# Binding the strand edges of a YgjP-like metallopeptidase

An exposed strand edge offers backbone hydrogen bonds to almost any sequence, so a binder must also suit the side chains around it. On this target, a YgjP-like metallopeptidase domain-containing protein from Pseudoteredinibacter, those include arginines, clustered histidines and aromatic patches. Every outcome here rests on predicted interface scores, and neither structures nor affinities are measured.

Target sequence: MNQPSVSTGEIAGIQLIRSKRKSLAVTIEHGQVIVRAPMRLARAEIQAFVLQKQDWILRKVKEQTAQLAEIPQRRYVDGEYFPLRGRSLCLRVHQRHSHTRRIGDELYTPVAKPEHIAERVQAWYRKEAKRVLSAKAEGVAARLGLSIAEVKVRKNKRRWGHCTSKGVLQFNWLIMLAPESVIDYLVAHEVCHLRHFNHSPAFWRLVENCEPGYHEAQDWLKQNGHLLVL

Starting minibinder, 87 residues: EERESSFFGAFSSELELRWEERDGVVTFRLTSYEPGSSSSSSIIEISVASEEDFLRQLRRRLSSSSSSDDDEDDLRFILRLYRRRFR

Backbone model:
């Protein structure tokens, strides 16, 4: 099924994955090039496609490699700052508290092994995301006369959010690291799918009614989304 | 099957050439998926019933003022794929 890496033109180390599919895809994930192809597509045709698209591939690899180098390294130590909704929280590691809690612009967590501190901080962000995103989503839905079946939060490698046809909204809780306007846009975007399950002009008009400055939030996510890591 | 609408994250970009045959017509769609995008972008879509039909459409598209060298390269790759798999 899987073959050794394929080298074409200026691109070495390409992984080729064959499967039962009616498509040929080149994917750039975390700076790595992966080709997914049908079982019976000739290697020469795959190589021709990759060579034809090499400028696009090299540009994306370069972009992702630069973005990966910009990812902040989290140490999870006393005094470290973490973003929340456009503000900064200062982490305070202190035995006085039995659980992770926010007081003002400080986030208190019990003393523990460093790996346990990270887990507790991330659990707090997930819980806070569920509370905040649910409230925002219900608010937007109420203003539009729409009903939400369920709001879920999860960490997702490929998505900030999505909406199912059954009215379930899912959000990547790491969006809480973004400014409030970006969070508001993501919420409005997914709630608007309850009315328009597409990206038509009518959908975008509804989004703009909810968030008049949404283009700025889109640009922000395009430029800074890779920095939203814990 | 439940439909989903997705908002793509920061570290996945993809070019996909997909094809499907229905009632003697083969449809090819070349699309891109970009970080921070809520939808894919269609680059080329072409539906052809025969090689002669493909060549007719190719000539028409390449004479358009909106065509590019990249479009020509994509269409010629698709034509070669068509000849080998659907002739």
């Amino acid at each position: 099924m899987n073959q050794p890496s394929v080298s074409t033109g200026e691109i070495a180390g390409i992984q080729l994955i064959r499967s039962k599919r009616k498509s040929l895809a080149v994917t750039i994930e975390h700076g790595q090039v992966i080709v997914r192809a049908p079982m019976r597509l000739a290697r020469a045709e795959i190589q021709a496609f990759v060579l034809q698209k090499q400028d696009w591939i090299l540009r994306k690899v370069k972009e992702q490699t630069a973005q990966l180098a910009e990812i902040p390294q989290r140490r999870y130590v006393d005094g470290e700052y973490f973003p929340l909704r456009g503000r900064s929280l200062c982490l305070r590691v202190h035995q006085r508290h039995s659980h992770t809690r926010r007081i003002g612009d400080e986030l208190y967590t019990p003393v523990a092994k460093p790996e346990h501190i990270a887990e507790r901080v991330q659990a707090w962000y997930r819980k806070e995301a569920k509370r905040v995103l649910s409230a925002k989503a219900e608010g937007v839905a109420a203003r539009l006369g729409l009903s939400i079946a369920e709001v879920k939060v999860r960490k997702n490698k490929r998505r900030w959010g999505h909406c199912t046809s059954k009215g379930v909204l899912q959000f990547n809780w790491l969006i809480m690291l973004a400014p409030e306007s970006v969070i508001d846009y993501l919420v409005a975007h997914e709630v608007c799918h309850l009315r328009h399950f597409n990206h038509s002009p009518a959908f975008w008009r509804l989004v703009e009614n909810c968030e008049p400055g949404y283009h700025e939030a889109q640009d922000w996510l395009k430029q800074n989304g890779h920095l939203l890591v814990l | 099957e439940e439909r989903e609408s997705s908002f793509f994250g920061a570290f996945s970009s993809e070019l996909e050439l997909r094809w499907e045959e229905r009632d003697g017509v083969v449809t090819f769609r070349l699309t891109s998926y970009e970080p921070g995008s809520s939808s894919s972008s269609s680059i080329i879509e072409i539906s052809v019933a025969s090689e002669e039909d493909f060549l007719r459409q190719l000539r028409r598209r390449l004479s358009s003022s909106s065509s590019s060298d990249d479009d020509e390269d994509d269409l010629r790759f698709i034509l070669r794929l068509y000849r080998r798999r659907f002739r």

Each step makes a mutation in the binder and is compared with the working design, the best one so far.

## The paired strands and their connecting loop

The first step changes Ser6 to Asp in strand 1, and predicted binding is about the same. Serine hydrogen bonds to the target's Arg159, whereas aspartate forms a salt bridge with it. The complementary charge brings no evident advantage, and Ser6 stays.

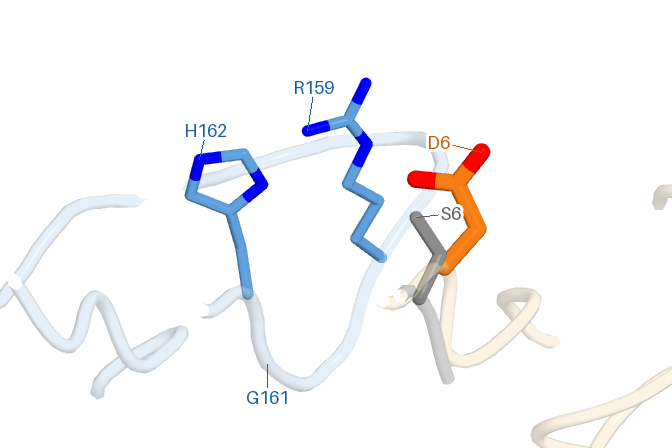
Ser6 to Asp, with the old side chain in gray, the new one in orange, and target residues Arg159, Gly161 and His162 in blue. Each close-up shows one of several predicted models, with close polar atoms joined by dashes; the text goes by what most predictions agree on, which may be fewer bonds.

Ala10 to Pro, in the following loop, also leaves the score level. Proline keeps alanine's contacts with target Gly225 and His226 and adds Trp160. Elsewhere, contacts with target His199 and Gln52 disappear, perhaps offsetting that gain. The mutation is not kept.

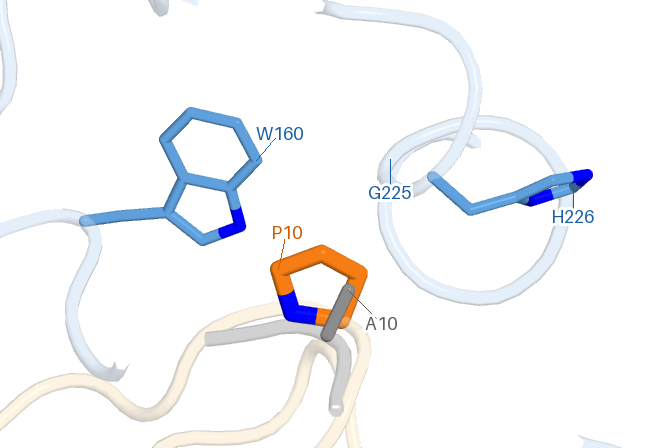
Ala10 to Pro beside target Trp160, Gly225 and His226.

With Leu17 to Lys in strand 2, predicted binding is far weaker. The backbone hydrogen bond to target Leu24 survives, but lysine now lies against target Phe49. The binder's Phe77 loses its contact with that ring, and its Arg84 stops packing against target Glu45. A charge in this hydrophobic patch probably disturbs the seating of the binder's helix 2, so Leu17 remains.

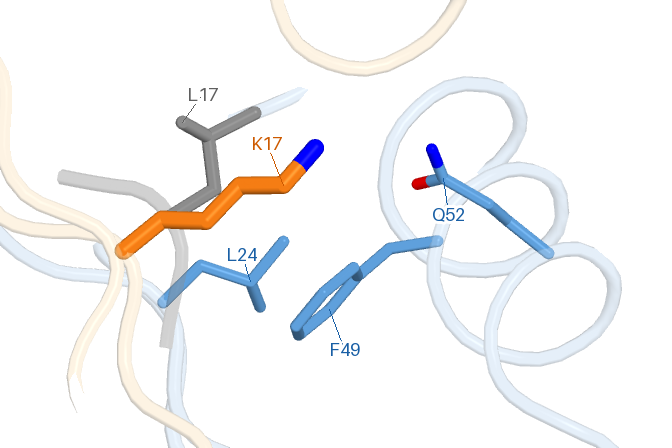
Leu17 to Lys with target Leu24, Phe49 and Gln52.

Changing Ser12 to Val, at the start of strand 2, makes no appreciable difference to the score. Serine only grazes the target, while valine rests against its Glu29 and Arg158. The added contact does not earn valine a place at this step.

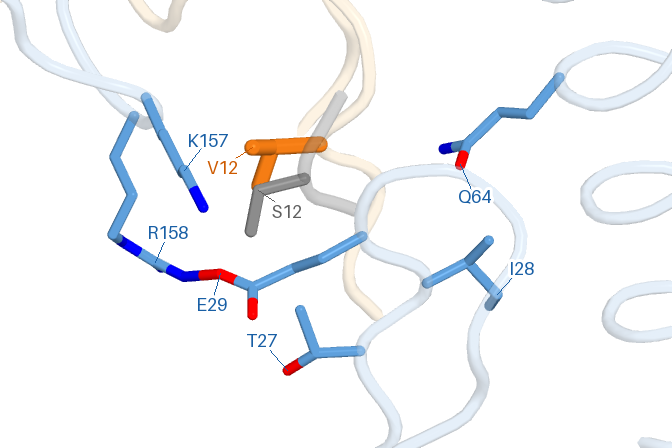
Ser12 to Val among target Thr27, Ile28, Glu29, Gln64 and Arg158.

Phe8 to Leu, in strand 1, ties with the working design and is set aside. Both side chains merely brush target Arg158, Arg159 and Trp160, which suggests that the ring has little contact to lose in this design.

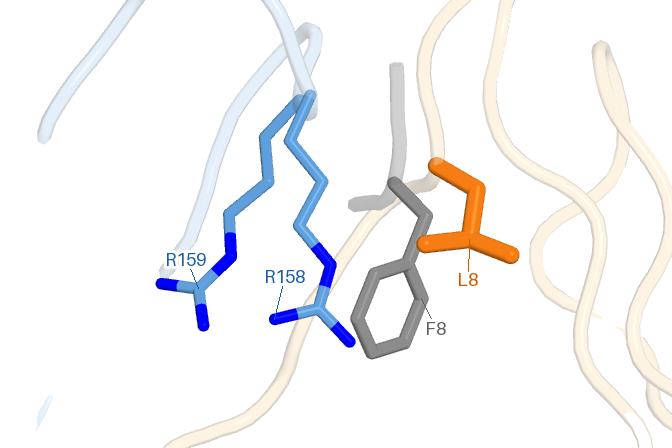
Phe8 to Leu near target Arg158 and Arg159.

Next comes Ser6 to Arg, and predicted binding holds steady. The hydrogen bond to target Arg159 gives way to a close approach of like charges, while binder Ser5 and Ser38 gain hydrogen bonds to target Glu190 and His189, respectively. Neutral, negative and positive side chains fare alike here, so charge seems to matter little. Serine is retained.

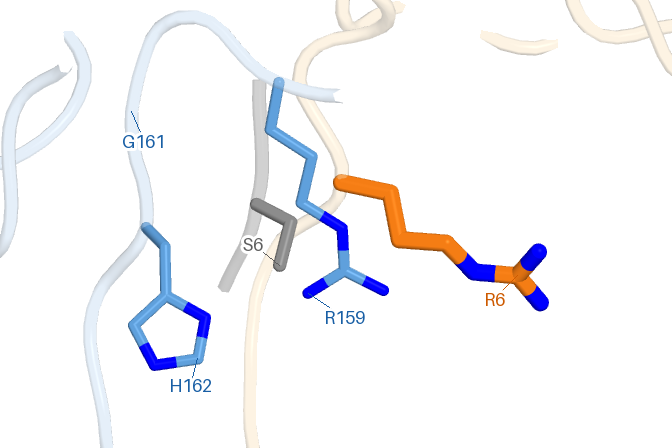
Ser6 to Arg with target Arg159, Gly161 and His162.

Ser13 to Asn, in strand 2, is equivalent by the score. Asparagine preserves the backbone pairing with target Ile28 and the packing against Trp56 and Lys60, and adds a hydrogen bond to target Gln64. That bond may only repay the cost of displacing water. The working design is still the starting sequence.

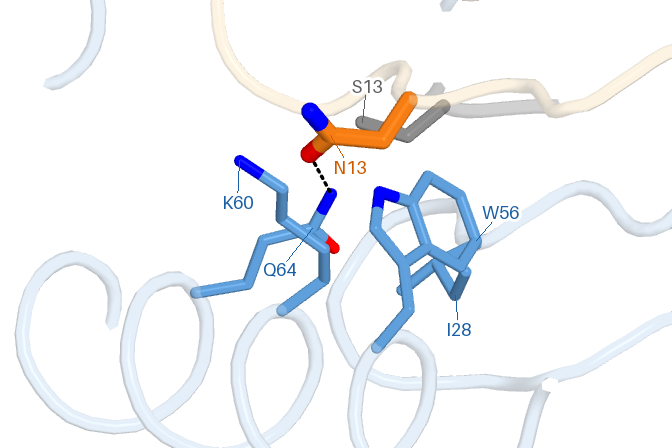
Ser13 to Asn beside target Ile28, Trp56, Lys60 and Gln64.

## The helix contact and the histidine cluster

In helix 2, Phe77 to Leu leaves predicted binding essentially unchanged. Phenylalanine touches target Leu24 and Phe49, whereas leucine keeps Phe49 and trades Leu24 for Ala48 and Gln52. The patch appears to accept more than one hydrophobic shape, and Phe77 stays.

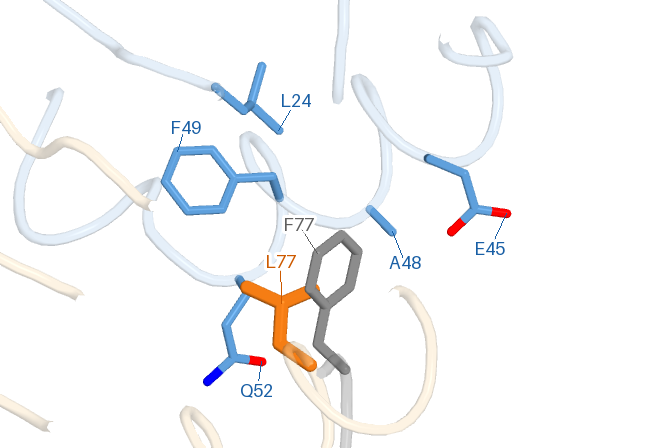
Phe77 to Leu with target Leu24, Glu45, Ala48, Phe49 and Gln52.

Ser38 to Gly, in a binder loop, makes predicted binding stronger. Serine makes only glancing contact with target His189, His199 and Trp204, but glycine's backbone hydrogen bonds to both histidines. The neighboring binder Ser37 also gains a backbone hydrogen bond to target Tyr185. Having no side chain and greater torsional freedom, glycine plausibly lets the loop settle closer. Gly38 enters the working design.

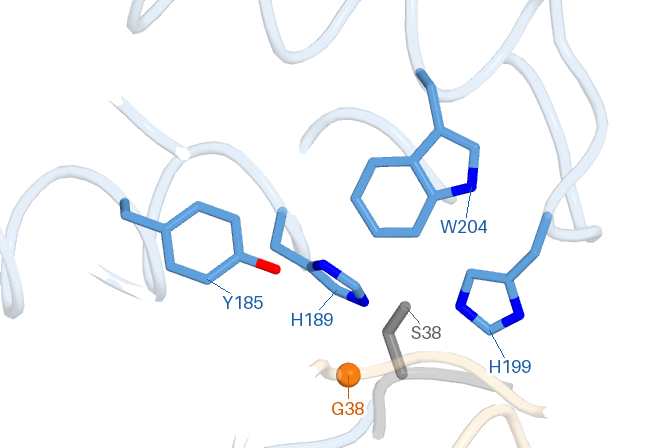
Ser38 to Gly near target Tyr185, His189, His199 and Trp204.

## Strand 1 and the adjoining pocket

The design carrying Phe7 to Leu is inferior by the score. Phenylalanine sits among target Trp160, Tyr185, Leu186, His189 and Leu221, with its backbone paired to Trp160 and Gly161. Leucine loses Leu221 and Gly161, and binder Arg3 lets go of target Ser165 and Phe197. The larger ring likely fills the pocket and steadies the strand, and it is retained.

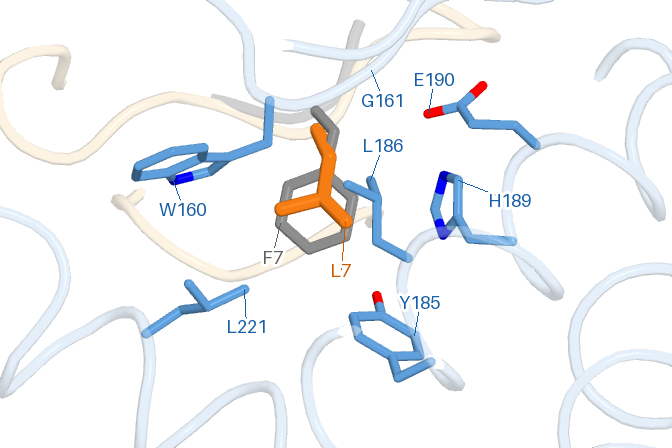
Phe7 to Leu among target Trp160, Gly161, Tyr185, Leu186, His189 and Leu221.

Ser6 to Asp returns, now alongside Gly38, and again scores about even. Aspartate forms a salt bridge with target Arg159 and a hydrogen bond with His162, but binder Glu4 loses its own bridge to Arg159. The acids may simply be competing for one partner. Ser6 remains.

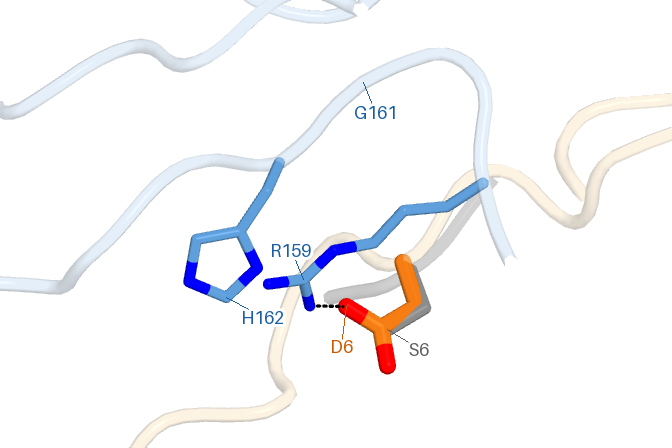
Ser6 to Asp beside target Arg159, Gly161 and His162.

## Facing the target's helices

Mutating loop residue Pro35 to Met weakens predicted binding, so proline stays. Proline scarcely reaches target Lys222, and methionine only skims Lys222 and Gln67. Binder Phe11 loses a backbone hydrogen bond to target Gln64, but the local contacts do not explain the result. Proline's rigidity may help shape the loop.

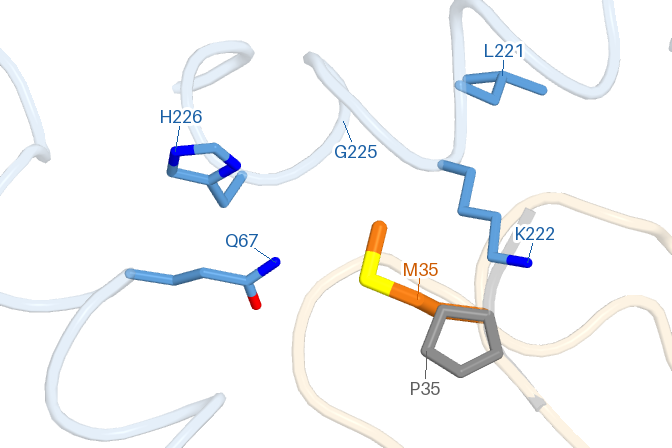
Pro35 to Met with target Gln67, Leu221, Lys222, Gly225 and His226.

Phe77 to Tyr, back in helix 2, is neither superior nor inferior by the score. The ring still meets target Leu24, Glu45 and Phe49, and adds contact with Ala48 and a hydrogen bond to the Glu45 backbone. As with leucine, covering Phe49 may be enough. The mutation is not carried forward.

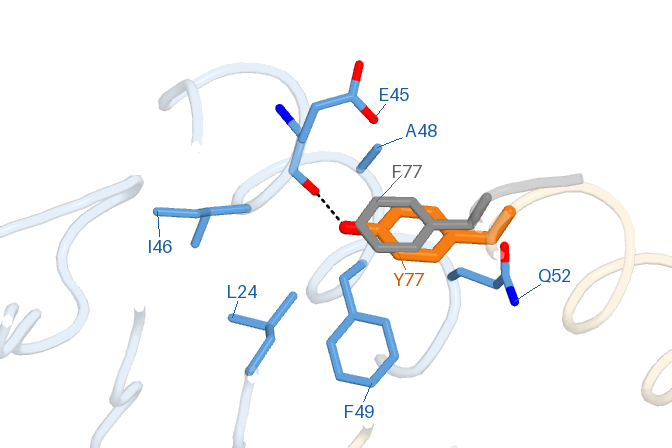
Phe77 to Tyr near target Leu24, Glu45, Ala48 and Phe49.

Predicted binding is weaker after the loop mutation Gly36 to Gln. Glycine hardly touches the target, while glutamine hydrogen bonds to its Leu221 backbone and leans on Lys222. However, binder Arg3, Ala10 and Phe11 lose contacts with target Ser165, Gly225 and Gln64, respectively. Making room for a side chain may shift the binder elsewhere, and Gly36 is kept.

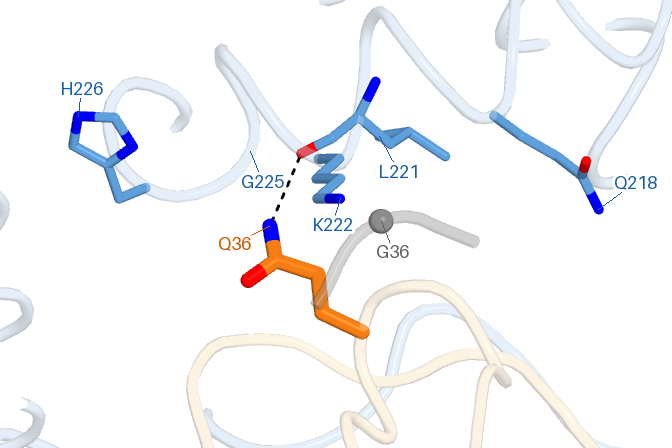
Gly36 to Gln beside target Gln218, Leu221, Lys222 and Gly225.

## The start of strand 2

Ser12 to Val, this time with Gly38 present, is superior by the score and joins the working design. Like serine here, valine touches the target only lightly, so its own contacts do not explain the gain. Binder Phe8 now packs against target Arg158 and Arg159, while binder Ser39 leaves target Trp204. Valine favors strand conformations and may help organize this segment. Its earlier neutral result suggests that the benefit depends on the surrounding design.

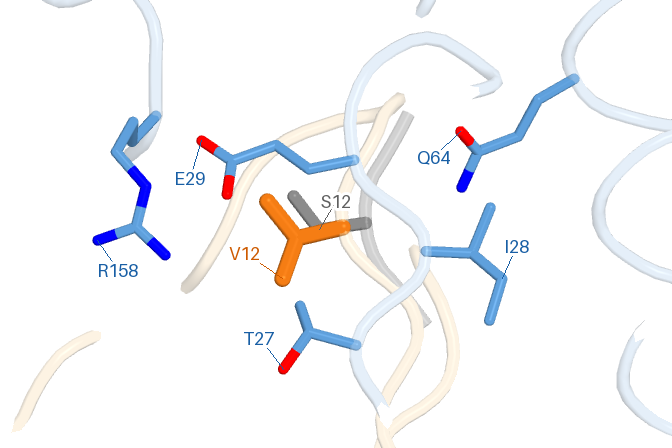
Ser12 to Val with target Thr27, Ile28, Glu29, Gln64 and Arg158.

## The whole interface

The best design combines Ser38 to Gly with Ser12 to Val. Its predicted binding is far stronger than that of the starting design, and its interface is modelled with confidence.

Final sequence: EERESSFFGAFVSELELRWEERDGVVTFRLTSYEPGSGSSSSIIEISVASEEDFLRQLRRRLSSSSSSDDDEDDLRFILRLYRRRFR

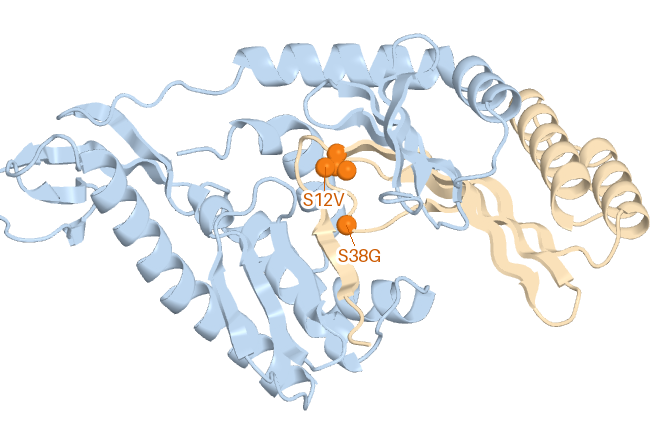
The final complex, with the target in pale blue, the binder in pale orange, and side chains that differ from the start as orange spheres.

The predictions favor a binder that pairs with two stretches of target backbone: Ser5, Phe7 and Gly9 along the target's Arg158 through Cys163, and alternate residues from Phe11 through Trp19 along its Lys22 through His30. Among binder side chains, they favor an aromatic ring at 7, a hydrophobic residue at 17, proline at 35, glycine at 36 and 38, and valine at 12 once Gly38 is present. Position 77 accepts phenylalanine, leucine or tyrosine against target Phe49, and position 6 tolerates either charge.

The predictions argue against lysine at 17, shrinking Phe7 to leucine, and long side chains at 35 or 36. They also give little reason to add side-chain hydrogen bonds or salt bridges for their own sake, since those introduced at 6, 13 and 77 leave predicted binding where it was.